Nanobody mutations at an acidic surface of a BrnT toxin

A lone tryptophan marked this site on a bacterial BrnT family toxin. It sat in a helix near a glutamate-bearing strand and a loop rich in acidic residues.

Target sequence: MDIDFDPVKNAANIARRGLDFADAALMWREGPVVEIEDDRSDYGELRMIAVGRVRGRVCVAVYTDRGPVRRIISFRKANRREINAYQAWAAQQE

Starting nanobody: QVQLVESGGGLVQAGDSLRLSCAASGRGFSIHSMGWFRQALGKEREFVAVIAALYDRTYYTDSVKGRFTISRDNAKNTVYLQMNSLKPEDTAVYYCARAKAIYLNGNPIEIIPQYWGQGTQVTVSS

Modelled complex:
């Protein structure tokens, strides 16, 4: 899976959050990944909210796929409510 | 504003086939998950099939696997349910729904209906 992103947004994200958009790809290697369709706005494209582990930490990525390339729109740590929901979801799937 | 209009229901005999259609209005048809639910008399509405926004992945309730096929035509903003080898227990009002899917490792595992059609009656006689 190839990753793409806006380099200006990524630089700001690294500066503000210490998180590199390129590292979001690890989420789909570490698993499990819980995804939900992002219907918060009319984006004109399918956007996905993904929750999964990146180096053991639960993170949230928003992405859209453009052919074989996954474009990362945002990438952050999950808050407590999101971590709890993710863990409950993962436990139910066993 | 989203409107969903089902058609294609009717009275058929066991073993027959029917194709249901659902015409959707509004923008962005192809980026939404679409599904079929059904409600038999005296029962709760139950999931039948989904075609999910992510890669058009499909999922079916066990009782219809191998007999029913969900598909869609994005150019016509229409989702279909091809129902083959119909049984009396398939008798129900069938509802089209626009839904939001939840996925585990890319596979749809939960479907949250957001908008419903009016329903179309399917009756299968012995």
């Amino acid at each position: 899976m190839d990753i793409d992103f806006d380099p200006v947004k990524n630089a700001a994200n690294i500066a503000r959050r210490g998180l590199d958009f390129a590292d979001a790809a690890l989420m789909w290697r570490e698993g499990p990944v819980v995804e939900i369709e992002d219907d918060r706005s009319d984006y004109g494209e399918l956007r996905m909210i993904a929750v999964g582990r990146v180096r053991g930490r639960v993170c949230v990525a928003v992405y859209t796929d453009r052919g074989p390339v996954r474009r990362i729109i945002s990438f952050r740590k999950a808050n407590r409510r999101e971590i709890n929901a993710y863990q409950a979801w993962a436990a139910q799937q066993e | 504003q989203v409107q969903l209009v089902e058609s294609g229901g009717g009275l058929v005999q066991a073993g027959d086939s029917l194709r249901l259609s659902c015409a959707a209005s509004g923008r962005g048809f192809s980026i939404h998950s679409m599904g079929w639910f059904r409600q038999a008399l005296g029962k709760e509405r139950e999931f039948v099939a989904v075609i999910a926004a992510l890669y058009d992945r499909t999922y079916y309730t066990d009782s219809v696997k191998g007999r029913f096929t969900i598909s869609r035509d994005n150019a016509k903003n229409t989702v279909y349910l091809q129902m083959n080898s119909l049984k009396p227990e398939d008798t129900a009002v069938y509802y089209c729904a626009r839904a939001k899917a939840i996925y585990l490792n890319g596979n749809p595992i939960e479907i949250i209906p957001q908008y419903w059609g009016q329903g179309t009656q399917v009756t299968v006689s012995s």

Numbering runs sequentially along each chain, not by an antibody scheme. All structures were modelled, and every binding outcome is a prediction drawn from those models, not a measurement.

Initially, the nanobody's CDR3 ran along target V33 to E37 and reached the tryptophan, W89. CDR1 met target E37, E45 and L46, while CDR2 met target L46, M48 and D65. Each variant was made from, and compared with, the best design so far, the incumbent. Mutations always refer to the nanobody.

1. I31T/Y55G was predicted to impair binding. In CDR1, threonine kept contact with target L46 but lost E45, while glycine in CDR2 removed the hydrogen bond to target D65. Bonds to target E37 also rearranged. Either smaller side chain could have been responsible.

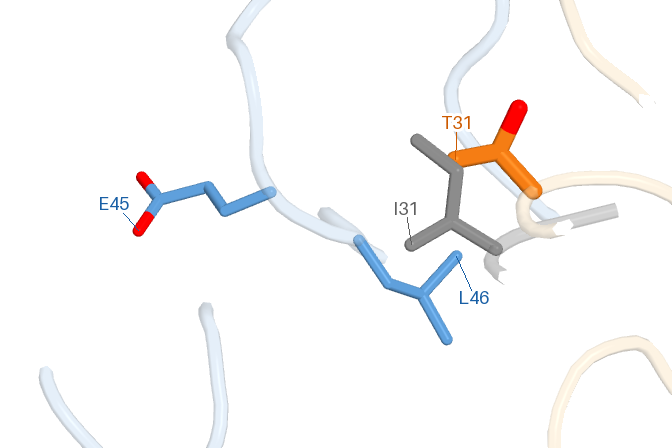
I31T beside target E45 and L46, with the old side chain gray, the new one orange and target residues blue. Dashes in these pictures mark polar contacts in a single prediction; a bond that most other predictions lack is treated as absent in the text.

2. L54F left predicted binding about the same. The CDR2 leucine had touched target M48, and phenylalanine additionally reached L46 and Y63. The ring fitted this largely hydrophobic patch without evident benefit, so leucine stayed.

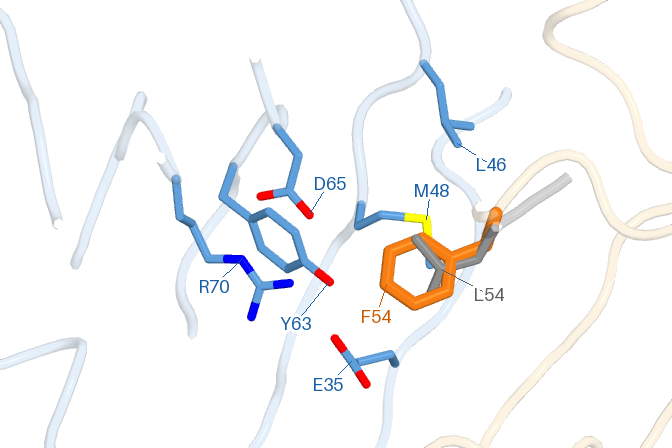
L54F with target L46, M48, Y63 and their neighbours.

3. A101L was predicted to improve binding and became the incumbent. Alanine in CDR3 had made one hydrogen bond to target E37 through its backbone. Leucine kept it, added a backbone-to-backbone bond and lay against E37, probably securing the loop along the strand. Nanobody L54 shifted from target M48 to L46.

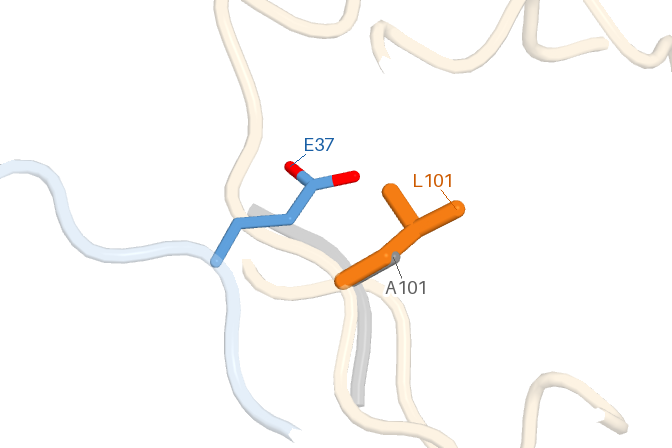
A101L beside target E37.

4. With L104I/I109M, the prediction was impaired binding. Both CDR3 positions faced the target helix: residue 104 kept Q93 but exchanged A90 for W89, and residue 109 still touched W89. Both stayed hydrophobic, so shape may have mattered, though the contacts offered no clear explanation.

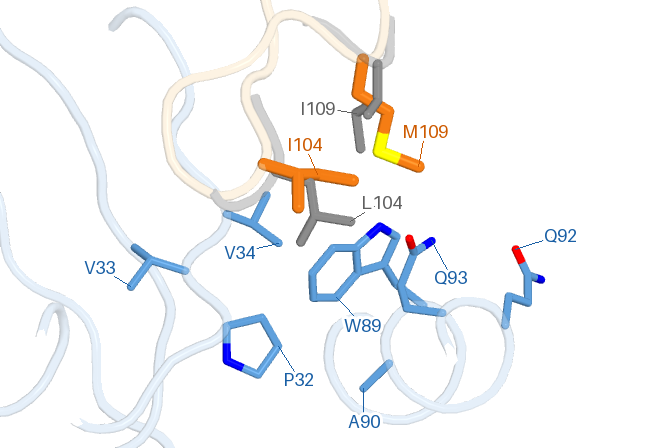
L104I/I109M near target W89, A90 and Q93.

5. Y103M/N105Y/I109V was predicted to impair binding severely. Methionine kept the backbone bond to target E35 but lost tyrosine's contacts with E37 and M48. Y105 gave up both of asparagine's hydrogen bonds to target V33, and the shorter V109 lost target W89. With CDR3 loosened in three places, no single mutation could be blamed.

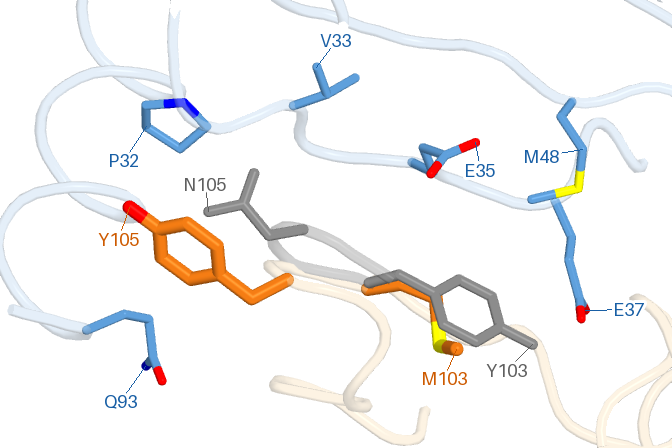
Y103M/N105Y near target V33, E35, E37 and M48.

6. R27Y/G28N/A99T improved predicted binding and was carried forward. Where CDR1 glycine had made no steady contact, N28 hydrogen-bonded to the backbone of target Y43. Residues 27 and 99 only grazed target D42 and E37, respectively, before and after. The new bond was a plausible contributor, but was not tested alone.

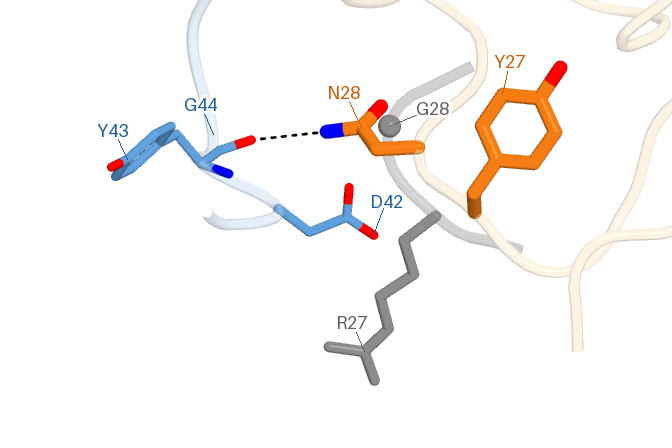
G28N and R27Y beside target D42, Y43 and G44.

7. L101R/N105V was predicted to impair binding greatly. The complex could not be modelled with confidence, so the new contacts were unknown. Both mutations replaced CDR3 residues that had bonded to the target backbone, at E37 and V33, and valine lacks asparagine's hydrogen-bonding amide.

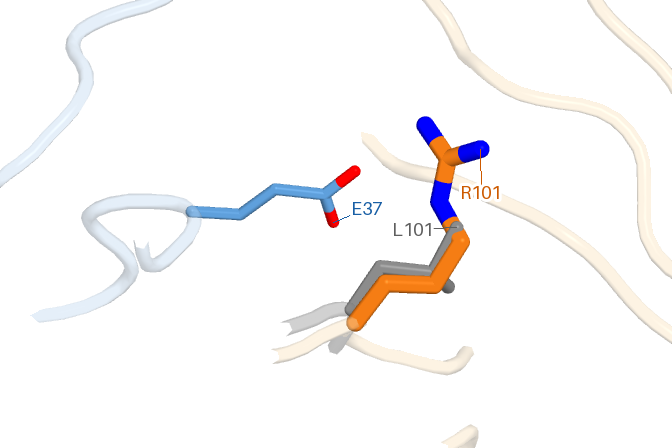
L101R beside target E37, with the variant laid onto the earlier design's pose.

8. For L54Y/Y103R/L104Y, the models predicted impaired binding. Y54 added a hydrogen bond to target R70, Y104 reached target P32, and R103 formed a salt bridge with target E35. However, the old tyrosine's contacts with target M48 and E37 vanished, and nanobody L101 lost part of its hold on E37. The gains apparently did not cover these losses.

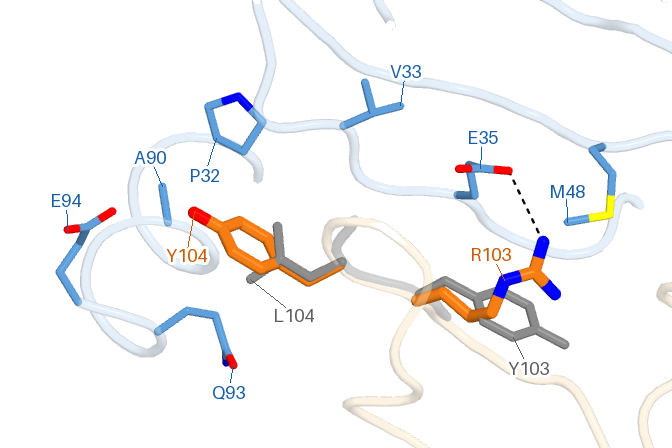
L104Y and Y103R near target P32, E35, M48, A90 and Q93.

9. A53M/I102K brought a large predicted impairment of binding. M53 in CDR2 kept target L46 and added E37. In CDR3, isoleucine had bridged target I36 and W89, whereas lysine touched V34 and I36 and lost the tryptophan. A charge probably suited this hydrophobic spot poorly. Contacts with target D65 and A90 also disappeared.

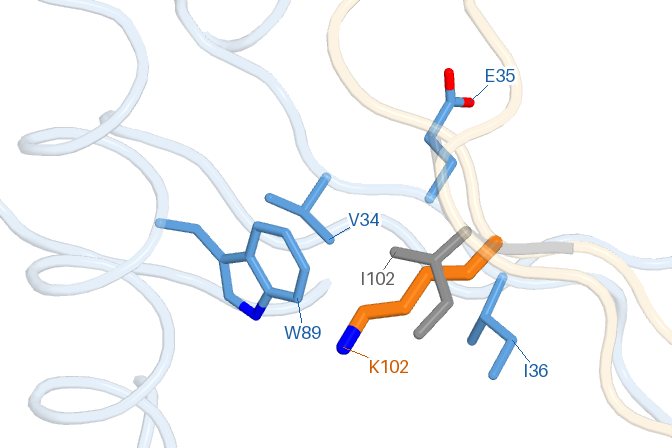
I102K among target V34, E35, I36 and W89.

10. Y27T/S33T/L104F was predicted to impair binding heavily. T27 lost a marginal contact with target D42, and F104 added target P32 and V34. In CDR1, T33 lost serine's hydrogen bond to target E37, from which nanobody L101 also partly withdrew. Weaker anchoring at E37 may have outweighed the ring's wider reach.

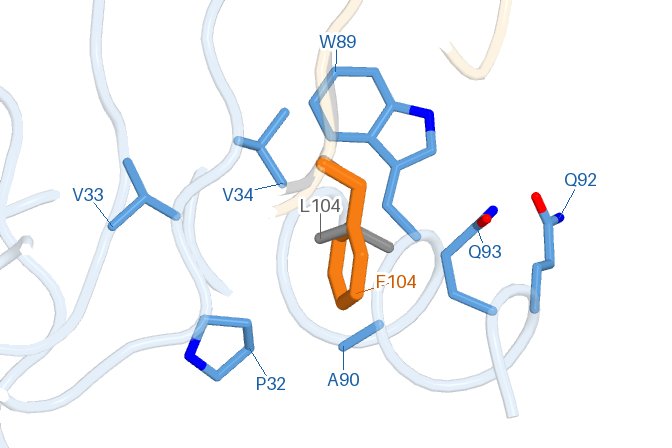
L104F near target P32, V34, A90 and Q93.

11. L101W sharply impaired predicted binding. Tryptophan kept all of leucine's contacts with target E37, and nanobody H32 even gained one with target D39. The contacts did not explain the result; the bulky ring may have been hard to accommodate.

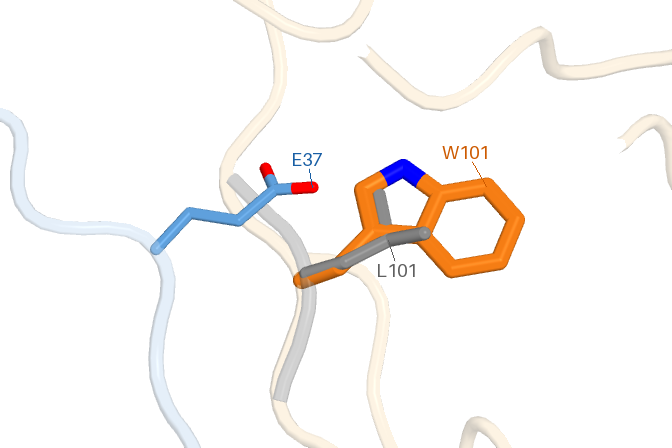
L101W beside target E37.

12. Y27P/L101Q/L104F was predicted to impair binding by a wide margin. P27 still grazed target D42, and F104 again added target P32 and V34. Q101 hydrogen-bonded to target E37 but lacked leucine's packing there. That loss may have mattered, as may proline's constraint on CDR1 or the larger ring.

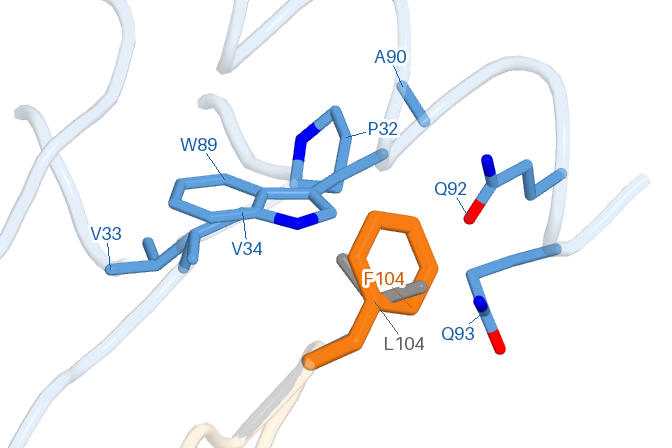
L104F with target P32, V34, A90 and Q93.

13. H32R/P108L was predicted to improve binding and became the incumbent. Histidine in CDR1 had hydrogen-bonded to target D42; arginine instead bonded to the backbone of target D38 and S41, a natural role for its long, donor-rich side chain. Nanobody N28 gained a bond to D42, although the Y55 bond to target D65 and the Y103 bond to target E37 disappeared. Residue 108 in CDR3 made no steady contact in either form, but an indirect contribution remained possible.

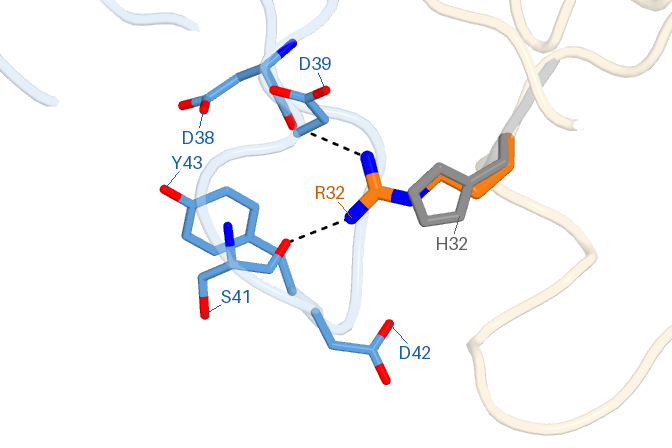
H32R beside target D38, S41 and D42.

14. Y103R alone was predicted to impair binding. The backbone bond to target E35 survived, but tyrosine's packing against E35 and M48 did not, and no salt bridge formed. CDR1 also lost contacts with target D42 and Y43, while CDR2 regained M48 and D65. Covering this surface with a ring seemed more useful than offering an opposite charge.

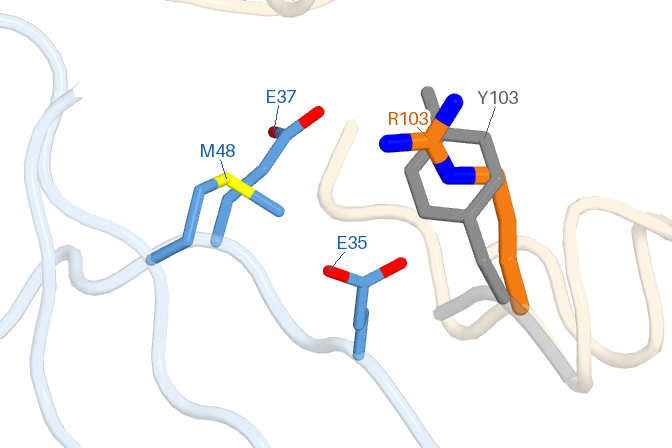
Y103R near target E35, E37 and M48.

15. R32A impaired binding in the prediction. Alanine lost the bonds to target D38 and S41, and nanobody N28 and I31 lost their contacts at target D42 and Y43. This suggested that arginine helped hold the surrounding CDR1 against the acidic loop.

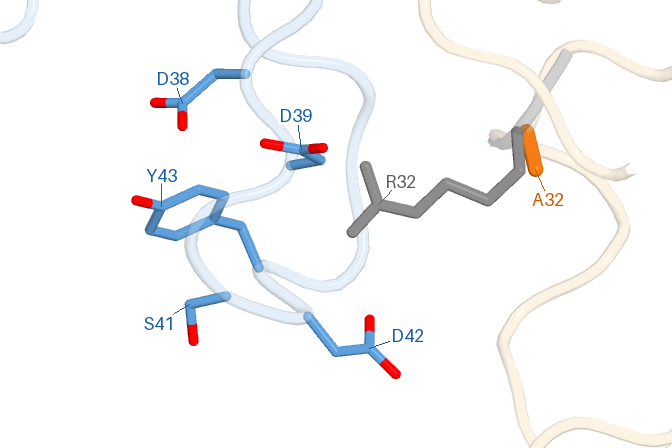
R32A beside target D38, S41, D42 and Y43.

16. N28E made little difference to predicted binding. Glutamate traded the bonds to target D42 and Y43 for one to the G44 backbone, and sat close to the like-charged D42. Nanobody R32 gained a salt bridge with D42, while I31 and K100 lost some packing. Gains and losses apparently balanced, and asparagine stayed.

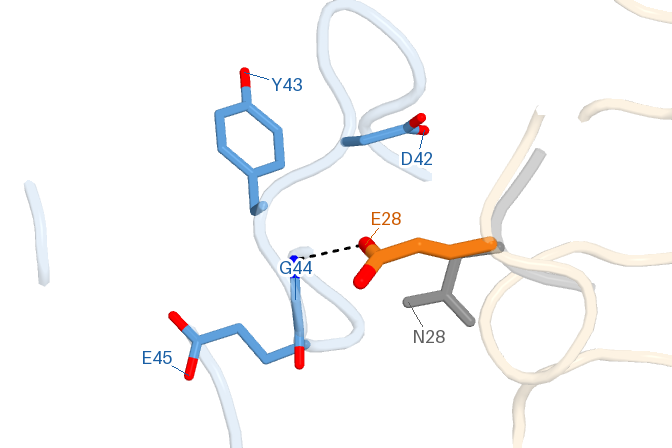
N28E near target D42, Y43 and G44.

17. S33K/I102T was predicted to impair binding substantially. K33 replaced serine's hydrogen bond to target E37 with packing there and a salt bridge to target D39, which nanobody R98 also engaged. T102 still touched target I36 and W89, but with a smaller, more polar side chain. CDR1 lost contacts with target D42 and Y43. Two new salt bridges were evidently not enough.

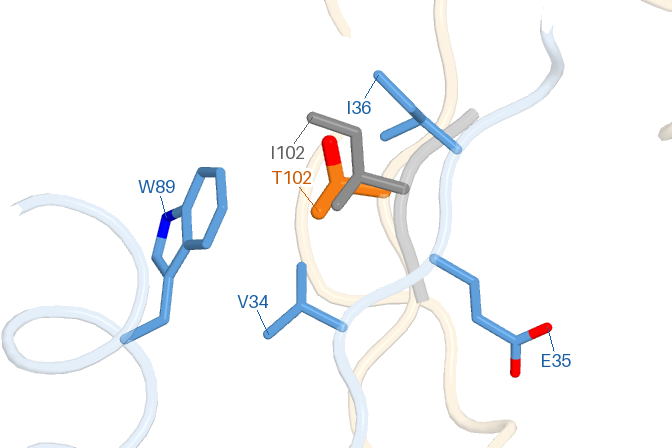
I102T among target V34, E35, I36 and W89.

The best design was the incumbent from variant 13, carrying R27Y/G28N/H32R/A99T/A101L/P108L. It was predicted to bind far better than the start, with a confidently modelled interface.

Final nanobody: QVQLVESGGGLVQAGDSLRLSCAASGYNFSIRSMGWFRQALGKEREFVAVIAALYDRTYYTDSVKGRFTISRDNAKNTVYLQMNSLKPEDTAVYYCARTKLIYLNGNLIEIIPQYWGQGTQVTVSS

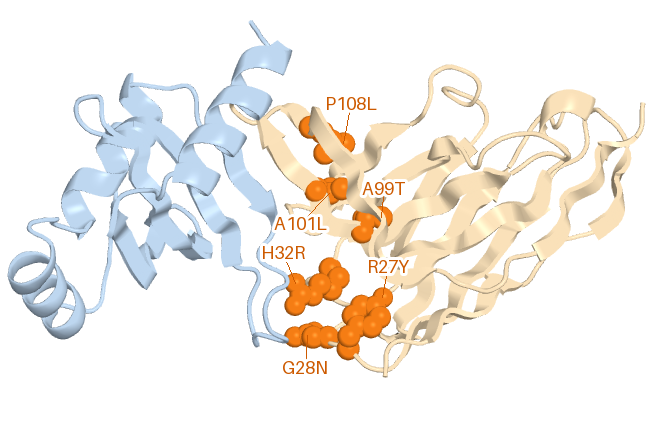
The whole final complex, with the target pale blue, the nanobody pale orange and side chains differing from the start as orange spheres.

The predictions favored a CDR3 laid along the target strand, with nanobody L101, Y103 and N105 bonding to the backbone of target E37, E35 and V33. Single mutations supported leucine over alanine or tryptophan at 101, and tyrosine over arginine at 103, where the ring covered target E35 and M48. Hydrophobic I102, L104 and I109 met target I36 and the helix around W89, although changes at these positions were only tested in combinations.

On the acidic side, the predictions favored well-placed hydrogen bonds: arginine at nanobody position 32 to the target loop's backbone, and a small serine at 33 to target E37. Nanobody K100 supplied a salt bridge to target D39, and I31 and CDR2 covered target L46. Position 28 tolerated asparagine or glutamate, and 54 leucine or phenylalanine. The models argued against great bulk at 101, against combinations that made 102 polar or replaced N105, and against adding positive charge or extra contacts at the expense of the existing fit.